An asparagine in an exposed loop, offering both its backbone and its side chain for hydrogen bonding, marks this site on phage baseplate assembly protein V from Microbacterium. A proline sits next to it, and a cluster of arginines lies nearby.

The target sequence, which may be one domain of the protein: MSLHRGIVRPGQDPTGRGRVNVRIPDVSTHAQWAELLIPLGGAGAVAPGEGDGVWVMYEGGNSATPVIIGHVREPSLITAVELGAELGHDDGQRPGRRVRQYLRRRYPDHKPNSRWLLTAEQANDVREHFRAR

The starting design, a minibinder of 91 residues: SNPYIVTPEAESYVGPKAKKVAKKIQKIARKLGYKADIAYNQDAEEGSLAIMRGDQVVLAISDEGEATDKNGNGAILKLSQRKDYAKRVLQ

Predicted starting complex, target first:
């Protein structure tokens, strides 16, 4: 059972079942109508939009039954200033200063004077650091 | 694509000790014929001394000691190192 990357195509499901039109390049040059996985627990799935990257699996390995199981994670980028504010830092007229001080020790290869755009992993590293004091 | 913005507020983004050193370097750079201003770096989100020839930034030194030259060479400088570094780069 293999995981495939797909790209959402335009169109409304002609059968009215809420399927999503997706192109799965490693399987076919043509788009397929895919079922949308609905998580248990009552939270509605957010249907992906045209152009979104999605993860697809085939039900029972059947190439006629694609199921969208999630979005391809878009990088969630946060700046050092935004993260400092999230953490409640009082950096006065130099916002993000405490976060940048940690980041320079932690990521010494970062180019001087460049933007601190943090991945979710890097942001969590910072959150853990300041939670531990 | 120059991220350095010269405004009256830019000095407020630089701490008092770093500002004193930056003003000494600014004076040196101006004597050598450069345009030199304390600016806000929109990319790094910090106050910085920006030293220019024409429209090119030839050296920038941030409040927190990050220095870059026109070739992208960089260093992180203690307050005591910044003046001599600037003199070497600007000659």
């Amino acid at each position: 059972m293999s995981l495939h990357r797909g790209i959402v195509r335009p169109g409304q499901d002609p059968t009215g079942r809420g399927r999503v039109n997706v192109r799965i390049p490693d399987v076919s040059t043509h788009a397929q109508w895919a079922e949308l996985l609905i998580p248990l627990g009552g939270a509605g799935a957010v249907a992906p939009g045209e152009g979104d990257g999605v993860w697809v699996m085939y039900e029972g390995g059947n190439s006629a039954t694609p199921v969208i199981i999630g979005h391809v994670r878009e990088p969630s980028l946060i700046t050092a200033v935004e993260l400092g504010a999230e953490l409640g830092h009082d950096d006065g007229q130099r916002p993000g200063r405490r976060v940048r001080q940690y980041l320079r020790r932690r990521y010494p290869d970062h180019k001087p004077n460049s933007r601190w755009l943090l991945t979710a992993e890097q942001a969590n590293d910072v959150r853990e650091h300041f939670r531990a004091r | 694509s120059n991220p350095y913005i010269v405004t009256p507020e830019a000095e407020s983004y630089v701490g008092p000790k770093a500002k004193k050193v930056a003003k000494k370097i600014q004076k040196i750079a101006r004597k050598l014929g450069y345009k030199a201003d304390i600016a806000y770096n929109q990319d790094a989100e910090e106050g910085s001394l920006a030293i220019m020839r024409g429209d090119q930034v030839v050296l920038a030194i941030s409040d927190e000691g990050e220095a870059t030259d026109k070739n992208g060479n960089g260093a992180i400088l203690k307050l005591s190192q910044r003046k001599d570094y600037a003199k070497r780069v600007l000659q």

Nothing here has been assayed; all structures and effects on binding are a model's predictions.

The asparagine is the target's N113, and the starting binder surrounds it with N41, A44, E66 and T68. The binder's E46, E64 and E66 face a target helix bearing R100 and R104, while its D43 and D63 pair with the target's R115 and R94, respectively. Each variant is made from the running best, initially the starting design, and compared with it.

The first variant carries E46→Y, in the binder's second strand, and computed binding is essentially unchanged. The glutamate lies against the target's R100 and forms salt bridges with R100 and R104. Tyrosine keeps the packing and trades the bridges for hydrogen bonds to the target's N113, while the binder's I76 comes to rest on the target's P112. Gains and losses appear to cancel, and the mutation is not kept.

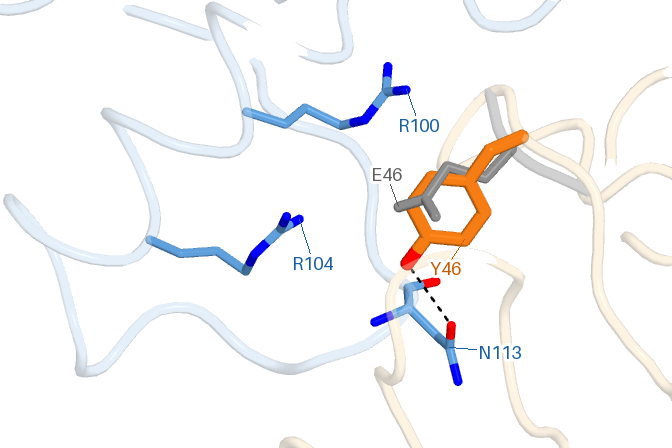
E46→Y beside R100, R104 and N113, with the old side chain in gray, the new one in orange and these target residues in blue. These views use one predicted model apiece and draw its polar contacts as dashes; the text follows the consensus of the predictions, so the two can differ.

With A44→S and E64→D, both in binder loops, the predicted effect is negative. Serine touches the target's N113 as alanine does. Aspartate, a methylene shorter than glutamate, holds on to the target's R104 but pairs with R97 in place of R100. The shorter reach may be the cost, although neither mutation is tested alone.

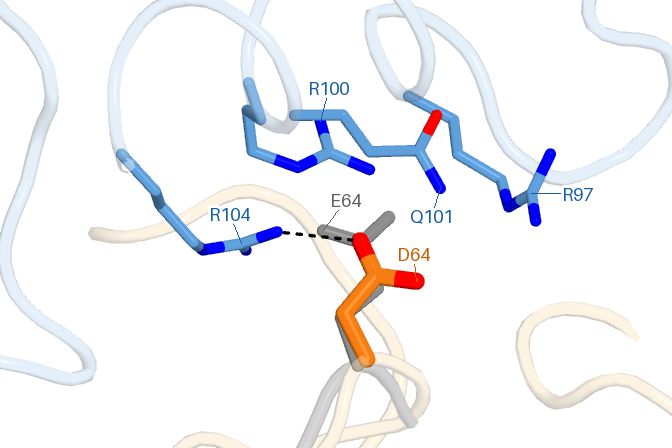
E64→D with the target's R97, R100, Q101 and R104.

E45→Q, in the second strand, scores level with the running best and is set aside. The amide rests against the target's V81 just as the acid does, suggesting that this contact needs no negative charge. Nearby, the binder's D43 loses its salt bridge to the target's R115, which instead hydrogen-bonds to the binder's backbone at Q42 and D43.

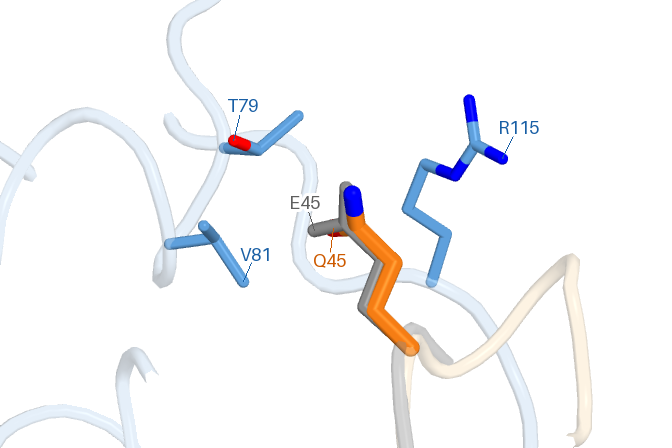
E45→Q with the target's T79, V81 and R115.

When N41→T in the first strand is combined with E45→K, computed binding goes down sharply. In the running best, the binder's N41 hydrogen-bonds to the target's backbone at N113, and its E45 lies against the target's V81. The variant cannot be placed reliably on the target, so there are no new contacts from which to apportion the loss.

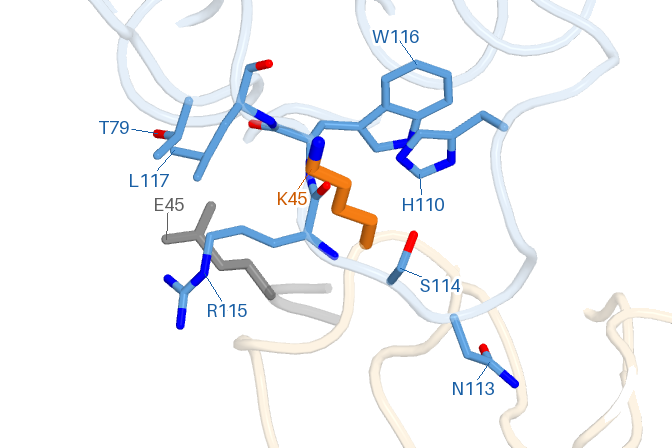
E45→K, overlaid on the earlier design's pose, near target residues including T79, N113 and R115.

The next variant has E64→Y and, in the fourth strand, E66→Y, and it scores far below the running best. Both glutamates form salt bridges with the target's R104, and E64 also reaches its R100. No dependable binding geometry emerges for the tyrosines. Aromatic rings can stack on arginine, but here the lost charge, the added bulk or both probably outweigh that possibility.

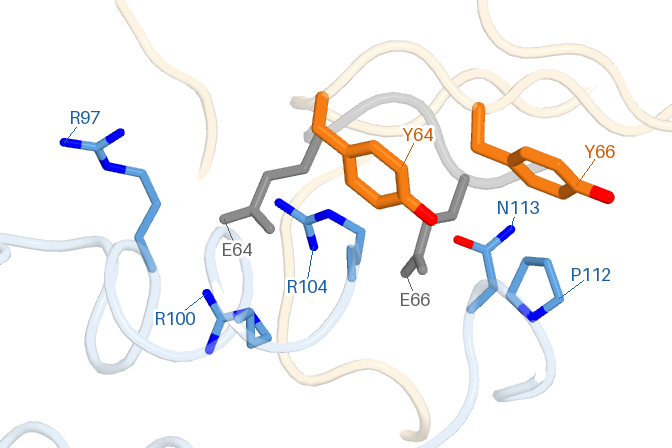
E64→Y and E66→Y with the target's R97, R100, R104, P112 and N113.

On its own, E64→K is predicted to impair binding severely. An acid that bridges the target's R100 and R104 becomes a base, and the binder's position on the target becomes uncertain. The likely reason is that attraction to the arginine-rich helix turns into repulsion.

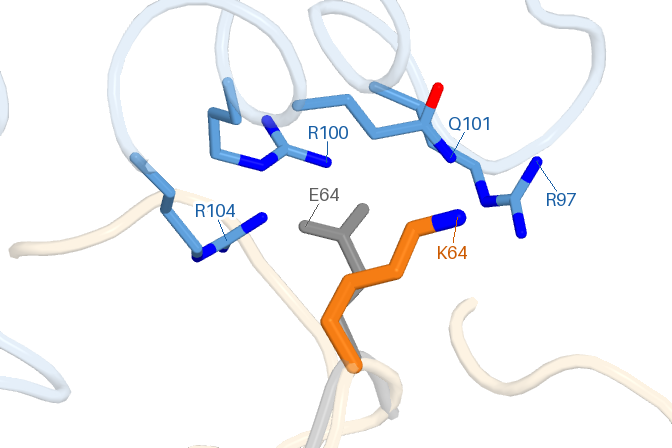
E64→K, overlaid on the earlier design's pose, with the target's R97, R100, Q101 and R104.

At the neighbouring loop position, D63→Y makes the modelled interface deteriorate. The aspartate's salt bridge with the target's R94 gives way to a hydrogen bond and packing against the same arginine, and the binder's E46 no longer lies against the target's R100. A neutral contact with R94 seems an incomplete substitute for a charged one.

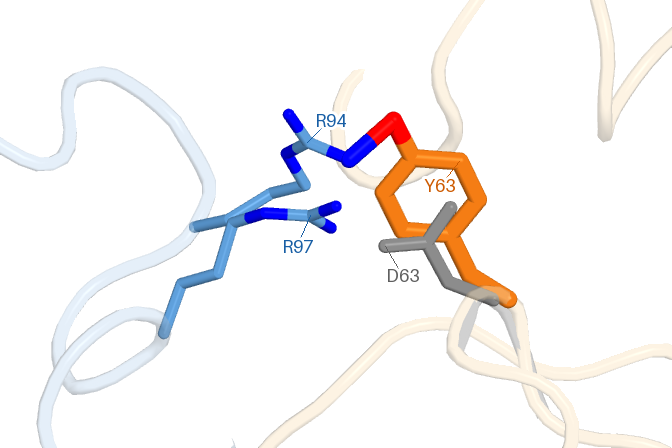
D63→Y with the target's R94 and R97.

For E45→K alone, the predicted effect is strongly negative. Lysine still touches the target's V81, and the binder's T68 merely exchanges packing on the target's P112 for a hydrogen bond to that residue's backbone. These contacts do not explain so large a loss. Since glutamine is tolerated here, a positive charge near an already positive surface is the plausible cause. This mutation could also account for the earlier loss in combination with N41→T.

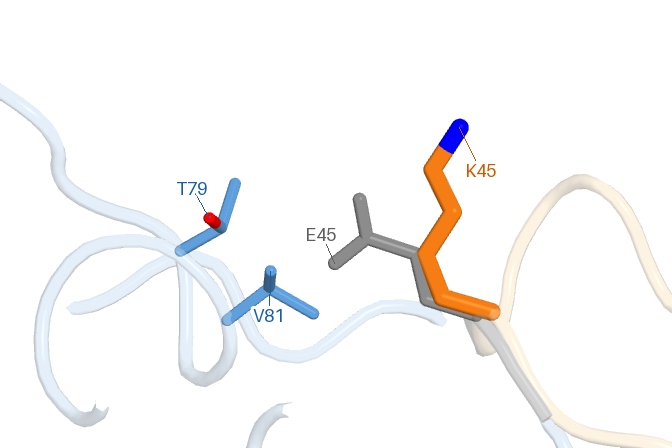
E45→K with the target's T79 and V81.

The loop mutation Q42→E leaves computed binding about where it was and is not adopted. Either side chain only grazes the target's R115, so the added carboxylate apparently finds no partner close enough to matter.

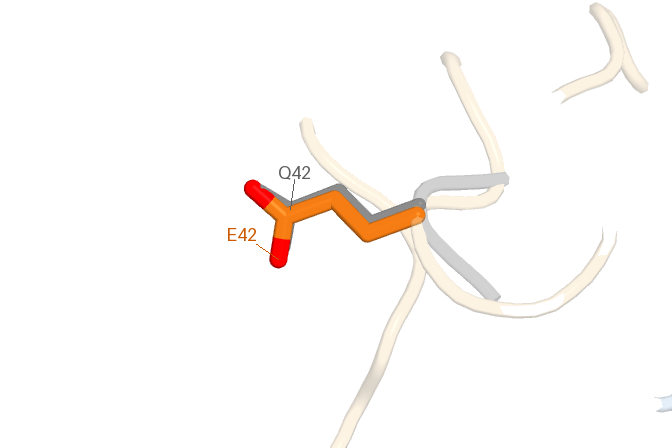
Q42→E, with no target residue near enough to be drawn.

G15→E, in another binder loop, has a neutral predicted effect and is not retained. Glycine is at the margin of contact with the target's R94, and glutamate stays there without forming a salt bridge. Extra negative charge at the rim seems to offer little in itself.

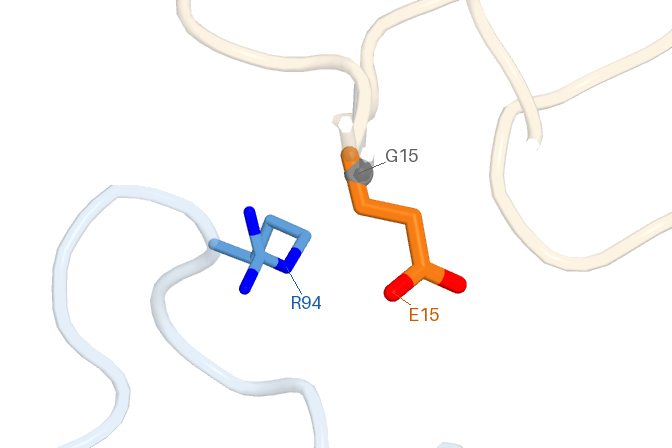
G15→E with the target's R94.

After A67→E in the fourth strand, computed binding goes down. Neither residue makes more than glancing contact with the target's P112 and N113, but the adjacent binder residue, T68, loses its packing against P112. The larger side chain may disturb the way this strand meets the target loop. The starting design remains the running best.

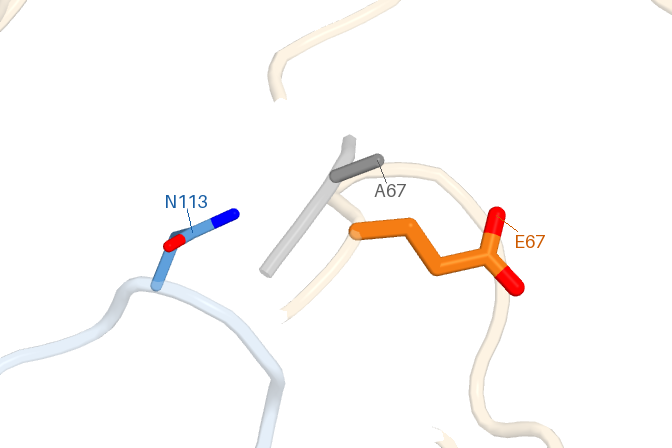
A67→E with the target's N113.

With E66→D, in the same strand, the modelled interface improves, and this variant becomes the running best. Aspartate preserves the salt bridge to the target's R104 and the hydrogen bonding with N113, which involves the backbones of both partners. Its packing shifts from the target's R104 and P112 to P112 and N113. The shorter acid probably fits more closely against the loop while still reaching the arginine.

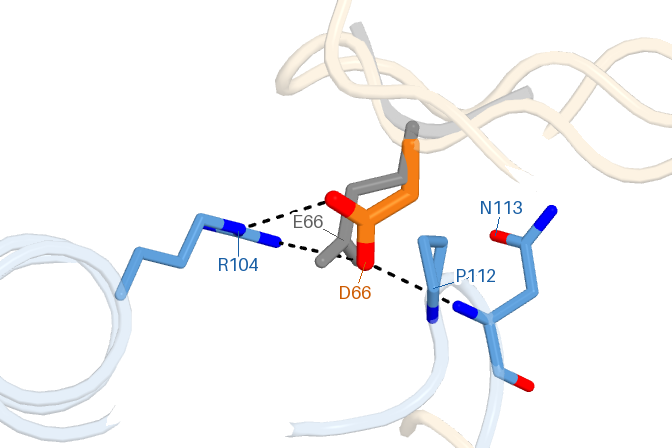
E66→D with the target's R104, P112 and N113.

Made on the design that now carries D66, Q42→E produces no appreciable change in predicted binding. Glutamate, like glutamine, stays at the fringe of the target's R115, so the position still appears peripheral. The binder keeps Q42.

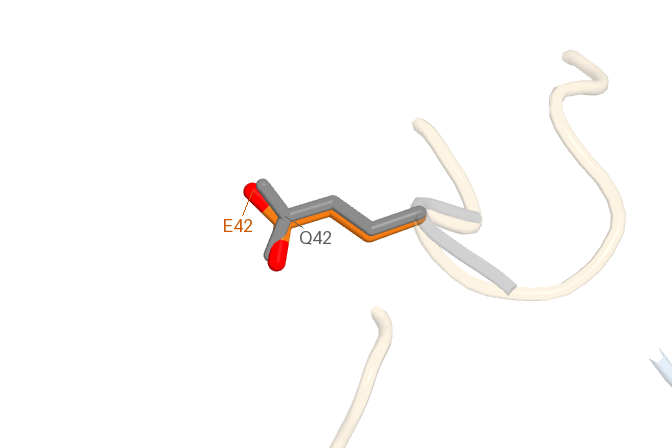
Q42→E on the binder, with no target residue within drawing distance.

S12→N, in the first helix, together with E64→K is predicted to impair binding greatly. The binder's S12 scarcely reaches the target's Q93, whereas its E64 now lies against the target's R97 and R104 and pairs with R100 and R104. The variant has no trustworthy placement. Charge reversal is the likelier cause, given the effect of E64→K alone, and the contribution of S12→N is unknown.

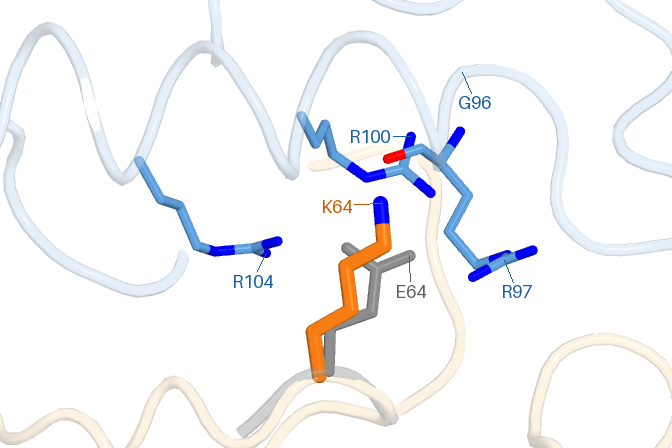
E64→K, overlaid on the earlier design's pose, with the target's G96, R97, R100 and R104.

A variant combining Q42→I with A60→P, in the third strand, scores far below the running best. The binder's Q42 hardly meets the target, but its A60 makes a backbone hydrogen bond to the target's N113. Where the variant would sit is unresolved. Proline lacks an amide hydrogen and often distorts strands, which makes it the natural suspect, though the mutations are not separated.

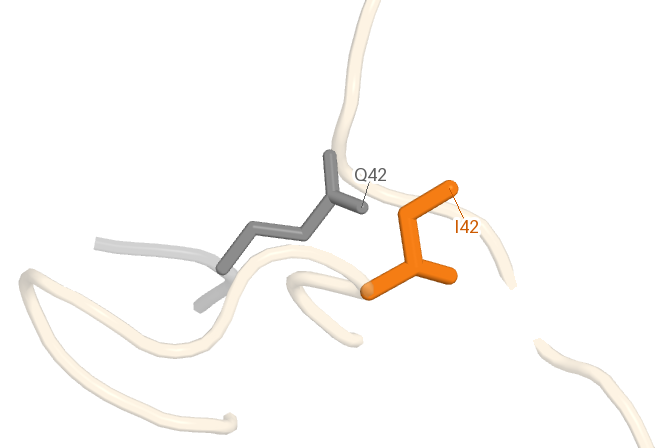
Q42→I, overlaid on the earlier design's pose, with no target residue near enough to be drawn.

The predicted effect of D66→T is negative. Threonine still hydrogen-bonds to the target's N113 and touches R104, but it gives up the salt bridge and the packing against P112 and N113. New packing between the binder's D43 and the target's R115 evidently does not compensate. Read alongside glutamate and aspartate, this suggests that the position benefits from both negative charge and a close fit to the loop.

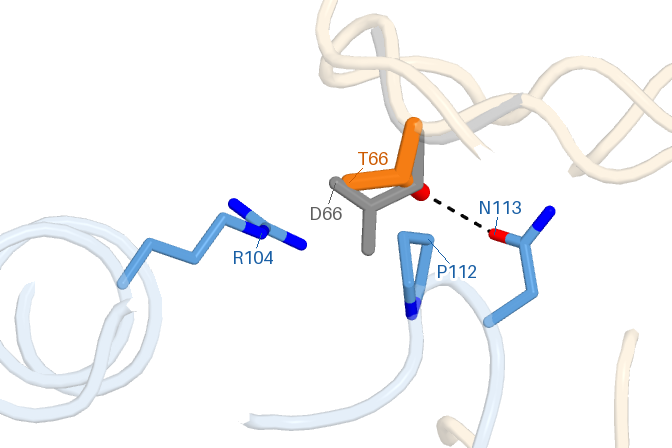
D66→T, with the old binder overlaid on the new pose, beside the target's R104, P112 and N113.

Pairing E46→F with D63→E leaves computed binding roughly level, and neither is carried forward. Phenylalanine forfeits the salt bridges to the target's R100 and R104 and lies against R100 and N113, while the binder's I76 again meets the target's P112. The longer acid at binder position 63 keeps its bridge to the target's R94, packs against it and also pairs with R97. The mutations may each be neutral or may offset one another.

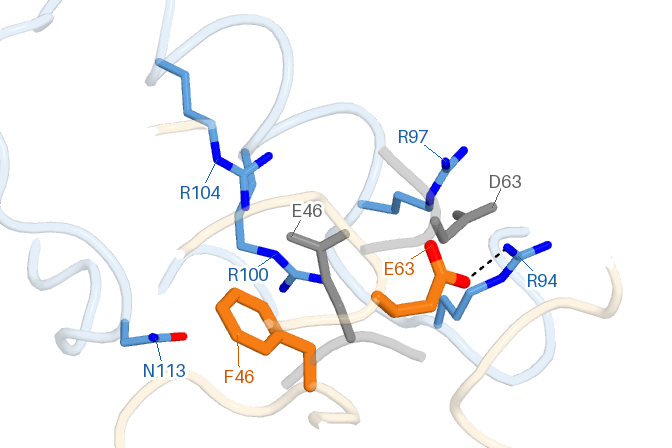
E46→F and D63→E with the target's R94, R97, R100, R104 and N113.

Y13→K, in the first helix, combined with E46→M is predicted to improve binding, and both are kept. Binder position 13 only brushes the target's Q93 and R94, before and after. Methionine lies against the target's R100 without the former salt bridges, and the binder's I76 gains packing on the target's P112. That gain also appears with tyrosine and phenylalanine at position 46, so it cannot by itself explain the improvement. A flexible chain may suit the space better than a ring, but the credit cannot be assigned to either mutation.

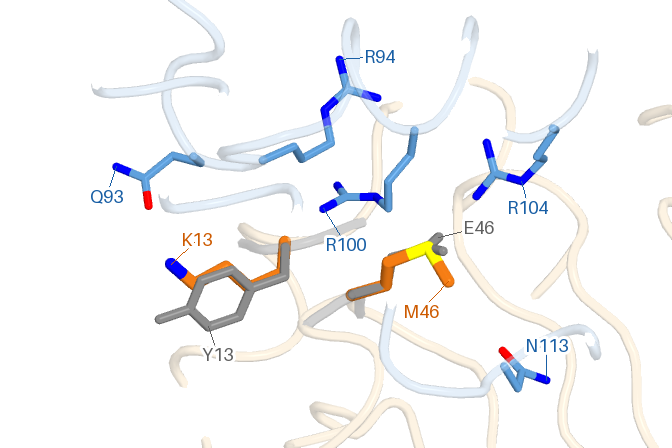
E46→M and Y13→K with the target's Q93, R94, R100, R104 and N113.

The best design overall therefore carries Y13→K, E46→M and E66→D. It scores far above the starting design, and its interface is predicted with confidence.

Its sequence: SNPYIVTPEAESKVGPKAKKVAKKIQKIARKLGYKADIAYNQDAEMGSLAIMRGDQVVLAISDEGDATDKNGNGAILKLSQRKDYAKRVLQ

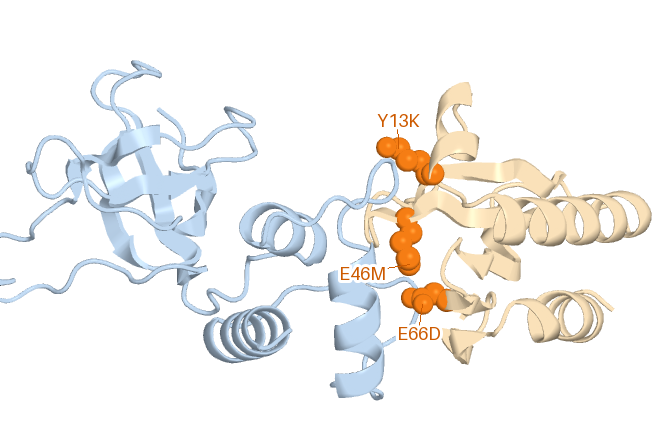
The final complex, with the target in pale blue, the binder in pale orange and the side chains that differ from the start as orange spheres.

The predictions favor a binder that grips the target's P112 and N113 while placing acids directly against the arginines. The grip comes from the binder's N41, A44, A60, D66, T68 and I76, partly through backbone hydrogen bonds. On the binder, position 66 does best with aspartate, position 64 with glutamate spanning the target's R100 and R104, and position 63 with an acid facing the target's R94; the binder's D43 pairs with the target's R115. Binder position 46 can do without charge, with an uncharged side chain such as methionine lying against the target's R100, and position 45 accepts glutamate or glutamine against the target's V81.

The predictions argue most strongly against lysine at binder positions 45 and 64. They also disfavor tyrosine at 63, threonine at 66, tyrosines at 64 and 66 together, glutamate at 67 and, less certainly, proline at 60. Acids added at the peripheral positions 15 and 42 bring no computed gain, so negative charge appears useful only where it is placed to meet an arginine.